User: The target is a DUF600 family protein from unclassified Sphingomonas.

Target sequence: MPNDRISQLLSLIGEILNDDTKYPIENTLLYVEVEPGMVSSDIFKDGGTNVIYRWVLSSRLTEALLDLWEAADPDKRWAEMEHVIRDGTFHAHFSYPGEIDKEEDEFERRTRIVKRYFGDRPIVYPPLPEPGQDLREFEL

Starting minibinder: RKLIPKAFDTKYMKERIKSLSPEIRAVVNKLLDTEDEDVKFKLIKEIPHMEFTDKDRFILWKLMISLGDYKYIVINN

Co-folded model of the target and the binder:
Amino acid sequence: MPNDRISQLLSLIGEILNDDTKYPIENTLLYVEVEPGMVSSDIFKDGGTNVIYRWVLSSRLTEALLDLWEAADPDKRWAEMEHVIRDGTFHAHFSYPGEIDKEEDEFERRTRIVKRYFGDRPIVYPPLPEPGQDLREFEL
Amino acid sequence: RKLIPKAFDTKYMKERIKSLSPEIRAVVNKLLDTEDEDVKFKLIKEIPHMEFTDKDRFILWKLMISLGDYKYIVINN
């Protein structure tokens, strides 16, 4: 049953996100943007008084997202997903190509969506790693 | 089969570079265009000390996962 596959993949994505050892899982937003052959995902964490952009290196997350996207029928494939973990469960919202304003700036759209889940708290984009810094803390 | 889409698309990267603040965009483009390793090294060391908007910082993070011949300063160590 196709719904079982999709539900299994959404749960797997939640499990991958839950493996993050640097940040708690509660109130985690995964925002995903997809075009044919192209995926981009961004994780936002509840920092209390702020929202933290959590950049990660994760082949298995990318693979799970591609599998999820491919599981949809070709004529019903989503262009964006909002996967939120809250109160020990996940919720997913899908947006489709015709529902997305192509004139809206990508960064501004993402910021607006993040604020829908977290309110007006400032979003912190951390400093880039120093040249030579160990990147193991970003592996997921 | 496609494995890692947006961050490795050269067109996608070029559009994100265009969205950088002008001063940062100029340094990033110079880094990408130079063949001189000493110049590359100096540019890599300069970037962390520049002033970034939130959008600039987000774009630079996204550029770190680029594939192929195009790389940002902090991916390779």

All structures and binding effects here are predicted by computation rather than measured in a laboratory.

In the first round, what do the binder mutations I4F, R16K and W61F do?

Expert: They are predicted to diminish binding, so the starting design remains the reference. Lys16 preserves the salt bridge to the target's Glu106, and position 4 makes no steady contact either way. Phe61 still lies against the target's Trp55 but lacks tryptophan's ring NH and loses the hydrogen bond to Pro126. The binder also moves, drawing its Lys6 away from the target's Glu33, Glu35 and Met38.

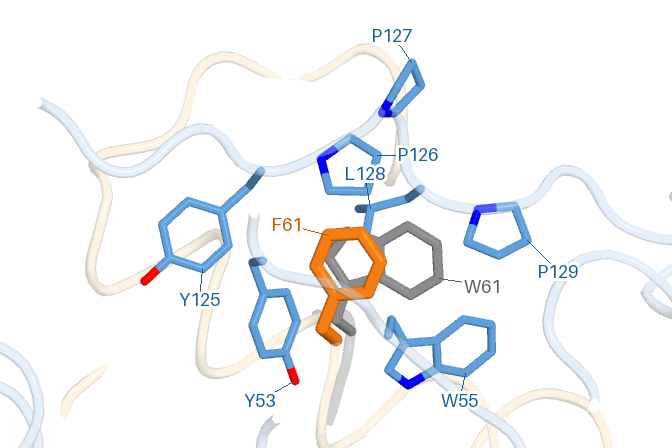
W61F, with the old side chain gray, the new one orange, and target residues including Tyr53, Trp55 and Pro126 blue. These views use one predicted model apiece and draw its polar contacts as dashes; the discussion ignores those that don't recur across predictions.

User: What about D9K, L60D and N77Q?

Expert: This variant is predicted to bind far worse, with no reliable placement on the target. In the reference, Asp9 touches the target's Met38, Leu60 meets its Leu128, and Asn77 has no steady partner. Putting a charge against hydrophobic Leu128 could be costly, though the mutations aren't tested separately.

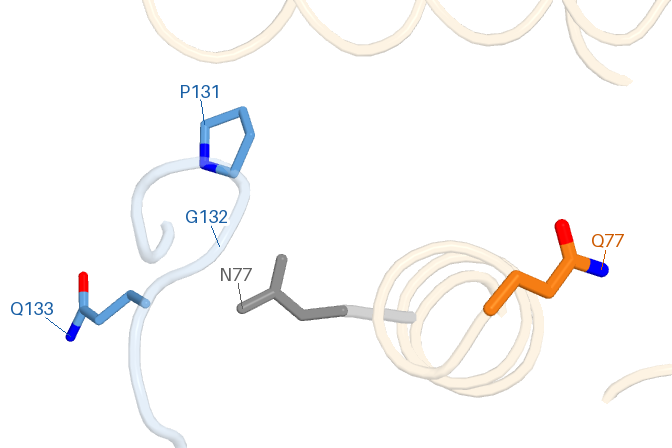
N77Q overlaid on the reference pose, with target Pro131, Gly132 and Gln133.

User: And D9I with K55Y and F58V?

Expert: They come out far behind in the prediction, again without a trustworthy pose. Beyond changing the Met38 contact at position 9, they remove Lys55, which pairs with the target's Asp105, and the Phe58 ring, which nestles among its Asp42, Tyr53, Phe107, Arg110 and Tyr125. Valine is probably too small for that site.

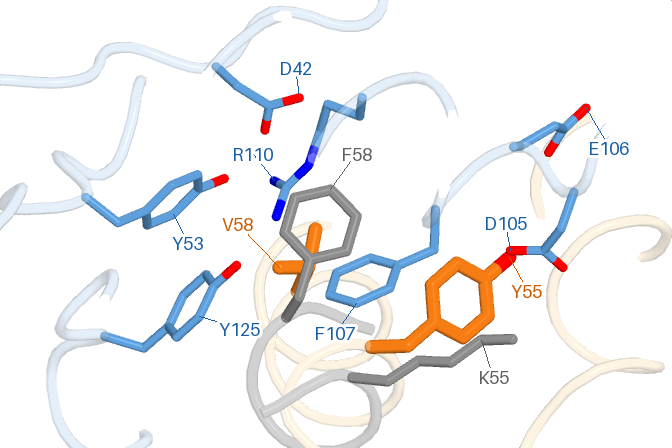
F58V and K55Y, with target residues including Tyr53, Asp105 and Phe107.

User: How do K6F and R57Y fare?

Expert: The pair is predicted to diminish binding sharply. Lys6, in a binder loop, lies along the target's Glu33, Glu35 and Met38 to Ser40, with a backbone hydrogen bond to Val39. In the altered pose, Phe6 keeps only Met38; an uncharged ring presumably suits that acidic patch poorly. Tyr57 still touches the target's Tyr125 but loses arginine's hydrogen bond to its backbone.

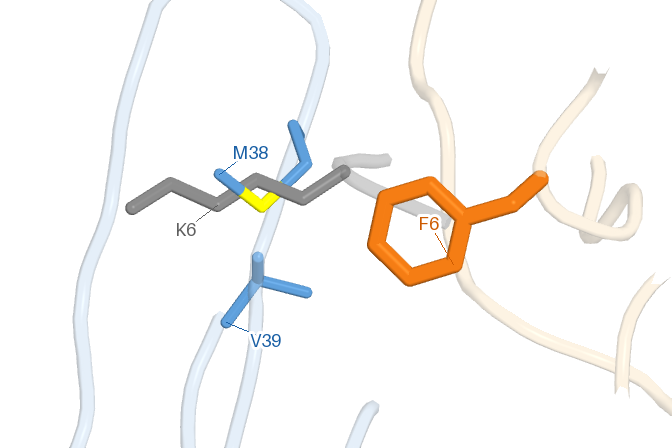
K6F beside target Met38 and Val39, with the old binder overlaid on the new pose.

User: What happens with A7V, R16L and F58I?

Expert: The design is predicted to bind worse. Val7 gains a backbone hydrogen bond to the target's Met38, but Leu16 gives up the Glu106 salt bridge. Ile58 retains its aromatic neighbors while losing Asp42, so it may fill the site less completely than a flat ring. The binder also settles differently, costing Lys6 contacts.

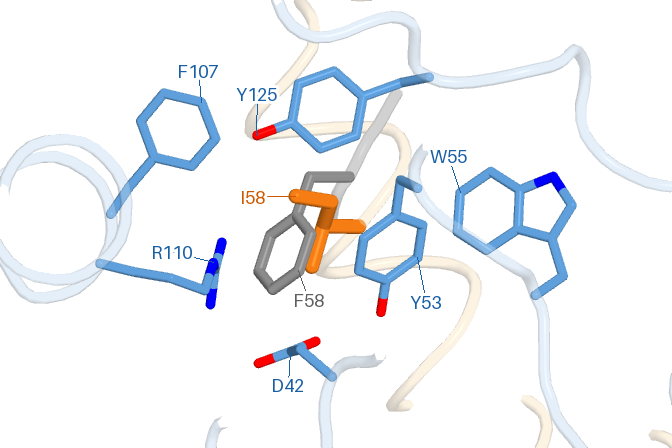
F58I, with target residues including Asp42, Tyr53 and Phe107.

User: What do F58N, M64L and I65W do to the binder's fourth helix?

Expert: Together they come out behind in the prediction. Asn58 hydrogen-bonds to the target's Arg110 but no longer reaches Tyr53 or Asp42, likely a poor trade in an aromatic pocket. Leu64 loses methionine's contact with the target's Leu128, while Trp65 turns a faint contact with its Leu57 into a firmer one.

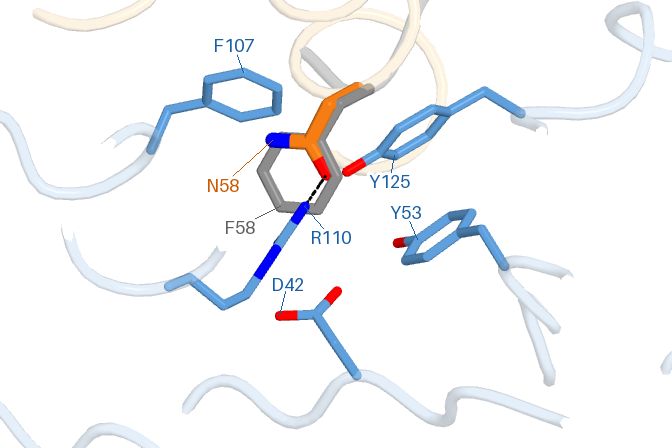
F58N, with target residues including Tyr53, Arg110 and Tyr125.

User: And R1N plus W61V?

Expert: That variant is predicted to bind much worse, and no dependable pose emerges. Arg1 forms salt bridges with the target's Glu63, Asp67 and Glu70, which neutral asparagine cannot do. Trp61 spreads across its Tyr53, Trp55, Phe138 and the Pro126 to Pro129 loop, a surface valine is unlikely to cover. Either loss could matter.

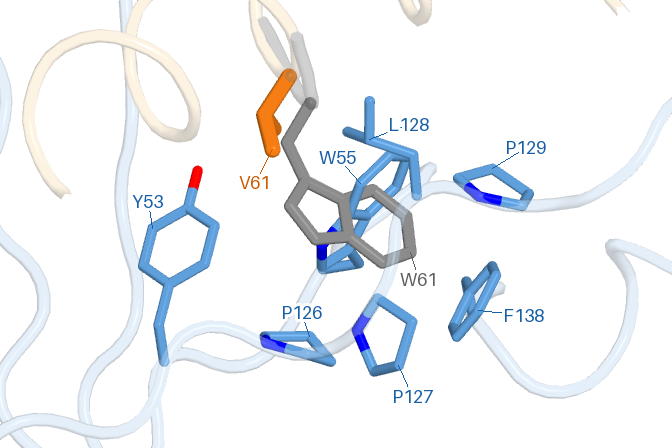
W61V, with target residues including Trp55, Pro126 and Phe138.

User: What comes of A7F, W61F and V74A?

Expert: They are predicted to boost binding, and this design becomes the reference. Phe7 reaches the target's Trp55, where alanine had no steady contact. Phe61 keeps Trp55, Pro126, Leu128, Pro129 and Phe138 despite losing tryptophan's hydrogen bonds, and Ala74 gives up only a faint touch on Pro131. The binder's Lys45 also gains a salt bridge to Glu130, and its Phe52 meets Leu128.

W61F was also in the first round's setback, so its companions seem to matter. The added aromatic contact from Phe7 is a plausible, unproven source of the gain.

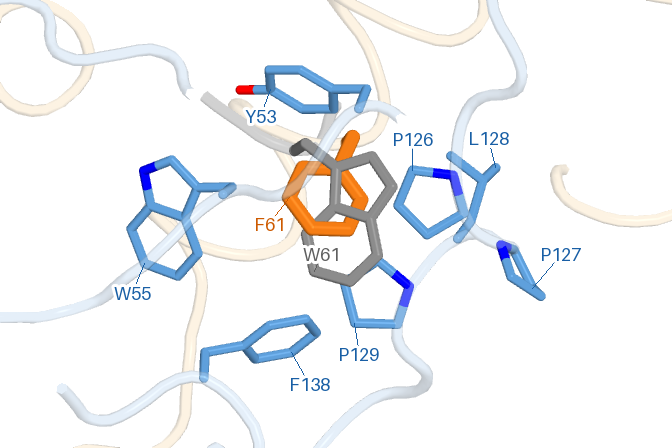
W61F, with target residues including Trp55, Leu128 and Phe138.

User: Building on that, what about I4F and F58H?

Expert: These are predicted to diminish binding. Ile4 makes backbone hydrogen bonds with the target's Gly37 and Val39; Phe4 loses them and leans against Gly37 and Leu66 as the binder repositions. His58 hydrogen-bonds to Arg110 and Tyr125 but loses Asp42. As with asparagine, new polar bonds at position 58 bring no net benefit in this combination.

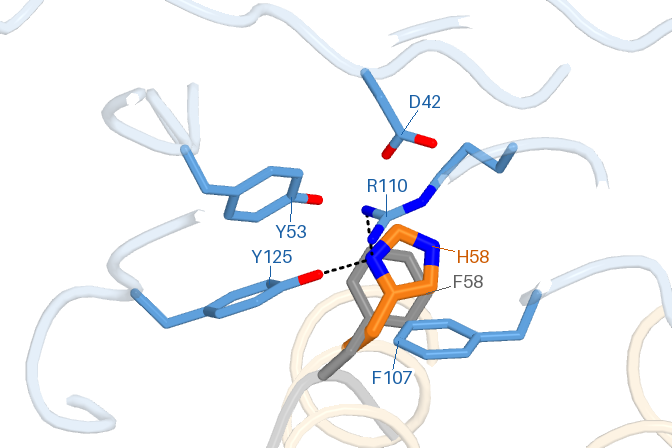
F58H, with target residues including Asp42, Arg110 and Tyr125.

User: How do I44R and Y72S turn out?

Expert: They come out ahead in the prediction and are carried into the new reference. Arg44 touches the target's Pro131 as isoleucine did, while Ser72 surrenders tyrosine's Leu57 contact and hydrogen bond to Glu139. Those changes alone don't explain the gain. Elsewhere, the binder's Phe41 and Lys45 now meet Pro131, and its Asp69 forms a backbone hydrogen bond with Gly132, suggesting a snugger fit around this target loop.

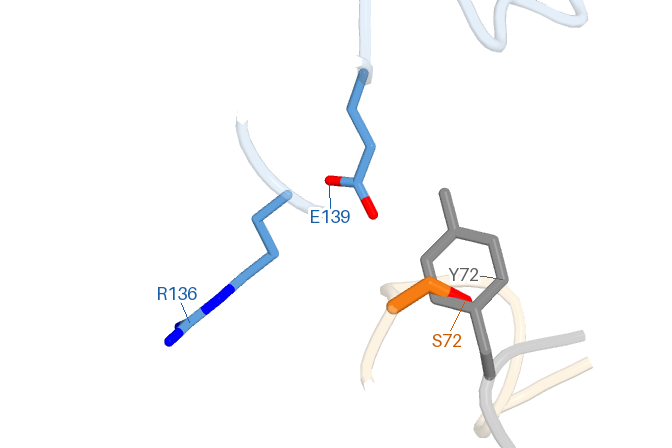
Y72S near target Arg136 and Glu139, with the old binder overlaid on the new pose.

User: What about Y12M, S19L and K45S?

Expert: This design is predicted to bind worse than the updated reference. Met12 loses tyrosine's hydrogen bond to the target's Glu106 and touches Glu35 instead. Ser45 stays against Pro131 but cannot form the Glu130 salt bridge, and Leu19 merely grazes Asp105. The binder shifts, and its Leu3 leaves the target's Gly37 to Val39. Losing partners for the glutamates may contribute.

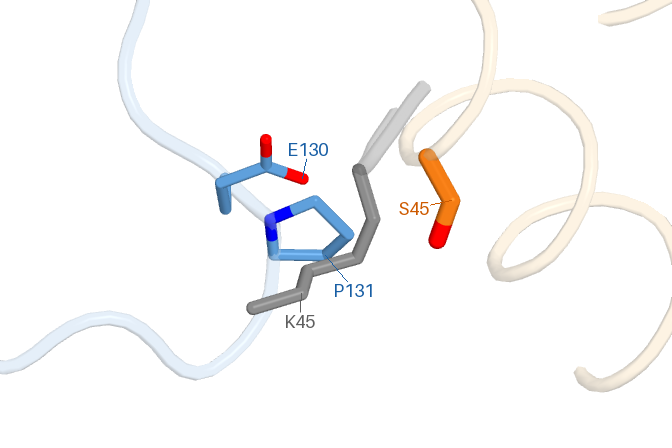
K45S beside target Glu130 and Pro131, with the old binder overlaid on the new pose.

User: And K6Q, D9S and D54E?

Expert: They fall far behind in the prediction. In this reference, Lys6 forms salt bridges with the target's Glu35 and Glu106; neutral Gln6 only brushes Val39 and Ser40. Ser9 trades Met38 for a backbone hydrogen bond to Gly37, and Glu54 adds a hydrogen bond to Tyr125. The pose changes too, displacing binder Leu3. I suspect the missing lysine outweighs the new bonds.

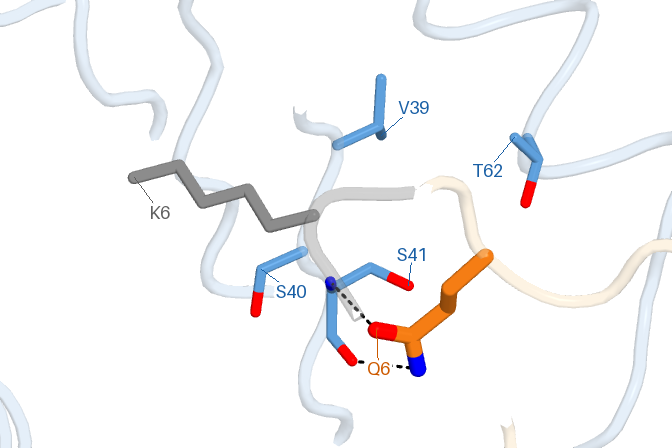
K6Q near target Val39, Ser40, Ser41 and Thr62, with the old binder overlaid on the new pose.

User: What is the effect of I4Y with Y70G?

Expert: The pair is predicted to diminish binding greatly. Tyr4 keeps the backbone hydrogen bonds and adds contact with the target's Met38, so suspicion falls on Gly70. It removes a ring lying against the target's Pro129, Gln133 and Leu135, and neighboring binder residues Asp69 and Lys71 lose backbone bonds to Gly132 and Gln133. Flexible glycine may loosen this stretch.

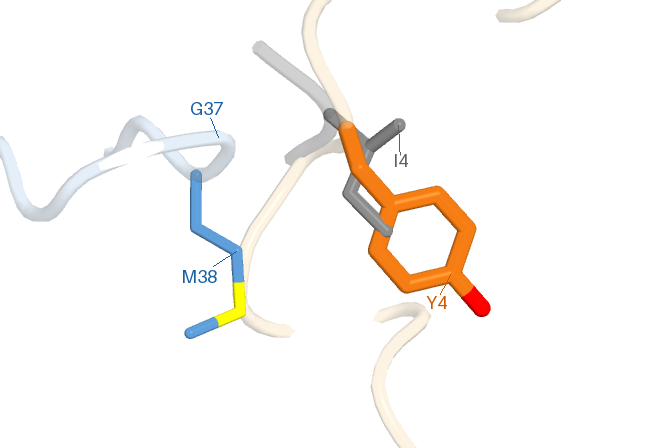
I4Y beside target Gly37 and Met38.

User: How about F58W, I65S and I73D?

Expert: The variant is predicted to bind worse. Trp58 hydrogen-bonds to the target's Asp42 but loses Arg110, Ser65 replaces hydrophobic contact with Trp55 by a hydrogen bond, and Asp73 remains peripheral. In the adjusted pose, the binder's Phe7 also leaves Trp55. The larger ring or the weaker hydrophobic cover could be responsible.

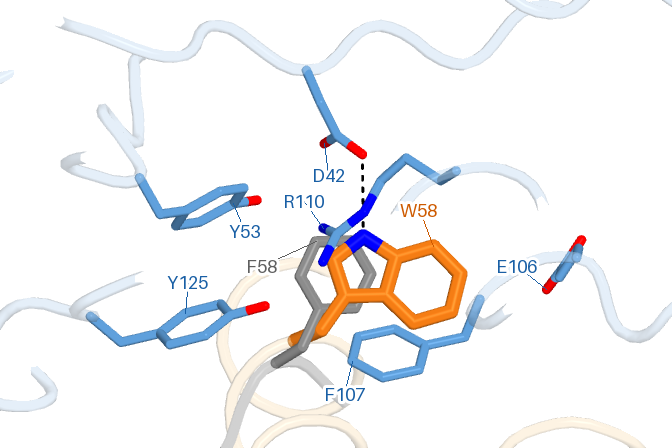
F58W, with target residues including Asp42, Phe107 and Arg110.

User: What do E15R, F41E and P48I give?

Expert: They come out far behind in the prediction, even though Arg15 gains a salt bridge to the target's Glu35 and Ile48 preserves the Leu128 contact. Glu41 scarcely reaches Pro131, where phenylalanine rested, and the binder's Lys45 loses both Glu130 and Pro131. The hold on that loop appears to weaken, perhaps through the added negative charge or the replaced proline.

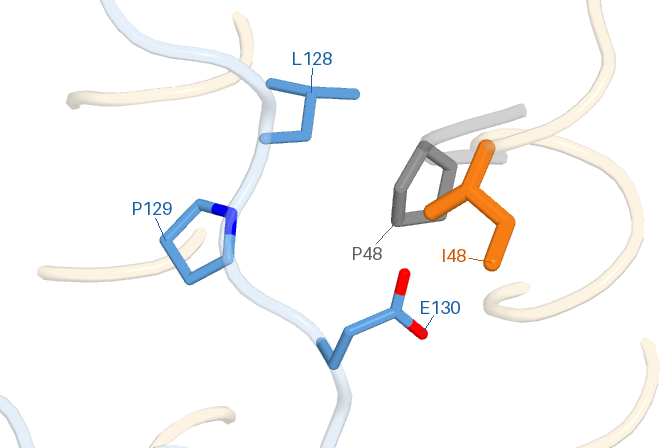
P48I beside target Leu128, Pro129 and Glu130.

User: And Y12M paired with F41E?

Expert: This too is predicted to diminish binding. Glu41 again all but loses the target's Pro131. Met12 exchanges Glu106 for Glu33, Glu35 and Met38, while the binder moves and its Leu3 is dislodged. Both Y12M variants show that displacement, hinting that tyrosine helps position the binder's N-terminal segment.

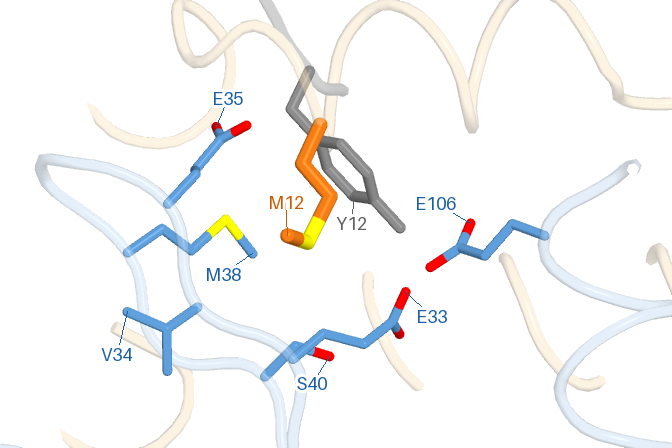
Y12M with target Glu33, Glu35, Met38 and Glu106, the old binder overlaid on the new pose.

User: What happens with K6N, K62R and I73E?

Expert: The design is predicted to bind far worse. Arg62 keeps the salt bridge to the target's Asp42 and adds Glu33 and Glu106, but approaches positively charged Arg110. Glu73 gains a hydrogen bond with Glu139 involving the backbone. Asn6, however, has no steady contact, and binder Ile4 loses its backbone bonds. Every Lys6 replacement accompanies a large predicted drop, which suggests the lysine anchors this segment.

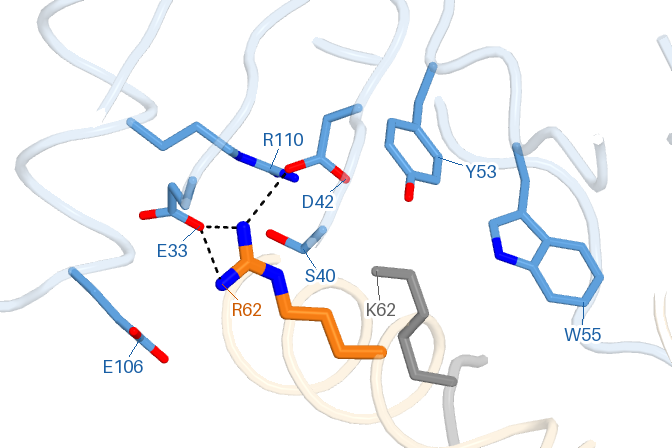
K62R, with target residues including Glu33, Asp42, Glu106 and Arg110.

User: And L60A, I65D and I73T?

Expert: They are predicted to diminish binding substantially. Ala60 still touches the target's Leu128, with less hydrophobic surface to offer, and Thr73 stays marginal. Asp65 hydrogen-bonds to Trp55 in place of isoleucine's nonpolar contact. As with Ser65, the pose moves and binder Phe7 loses Trp55, suggesting that this ring prefers hydrophobic company.

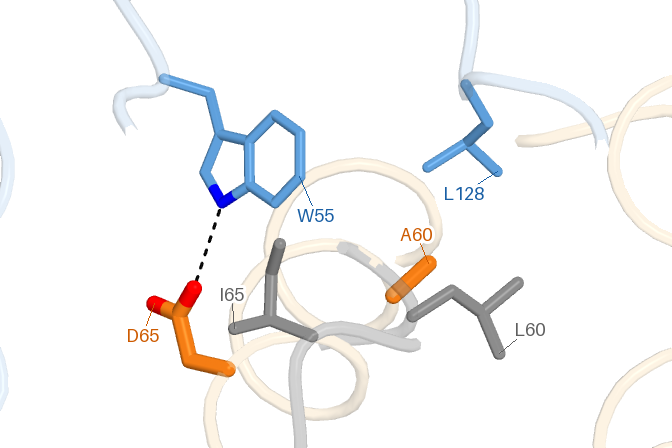
I65D and L60A with target Trp55 and Leu128, the old binder overlaid on the new pose.

User: Which design is best overall, and what does this target want?

Expert: The best is the reference from round ten, carrying A7F, I44R, W61F, Y72S and V74A. It is predicted to bind far better than the start, with a confidently modelled interface.

Final sequence: RKLIPKFFDTKYMKERIKSLSPEIRAVVNKLLDTEDEDVKFKLRKEIPHMEFTDKDRFILFKLMISLGDYKSIAINN

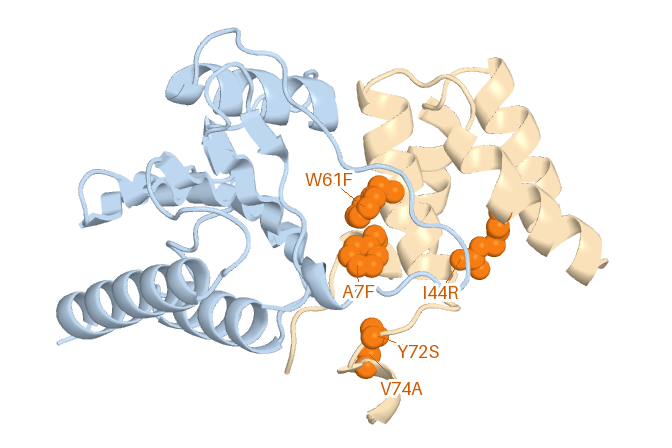
The final complex, with the target pale blue, the binder pale orange, and side chains that differ from the start as orange spheres.

Mutations always come in groups, so individual roles are inferences. The predictions favor a hydrophobic center: binder Phe58 among the target's Tyr53, Phe107 and Tyr125, an aromatic ring at 61 between Trp55 and the proline-rich loop, and Phe7 and Ile65 against Trp55. Along that loop, they favor binder Leu60 at Leu128, Phe41 at Pro131 and Tyr70 at Pro129 and Leu135.

Around the center, they favor positive binder side chains facing the target's acids: Lys6 most clearly, at Glu35 and Glu106, with Arg1 at Glu70, Lys45 at Glu130, Lys55 at Asp105 and Lys62 at Asp42. Binder Tyr12 supplies a hydrogen bond to Glu106, and backbone pairing holds residues 4 and 6 to the target's Val39 region and residues 69 and 71 to its Gly132 to Leu135 stretch.

The predictions disfavor replacing Lys6 or Phe58, shrinking the rings at 61 or 70 to small side chains, and putting acids at 41, 60 or 65, even when the variant gains a hydrogen bond or salt bridge.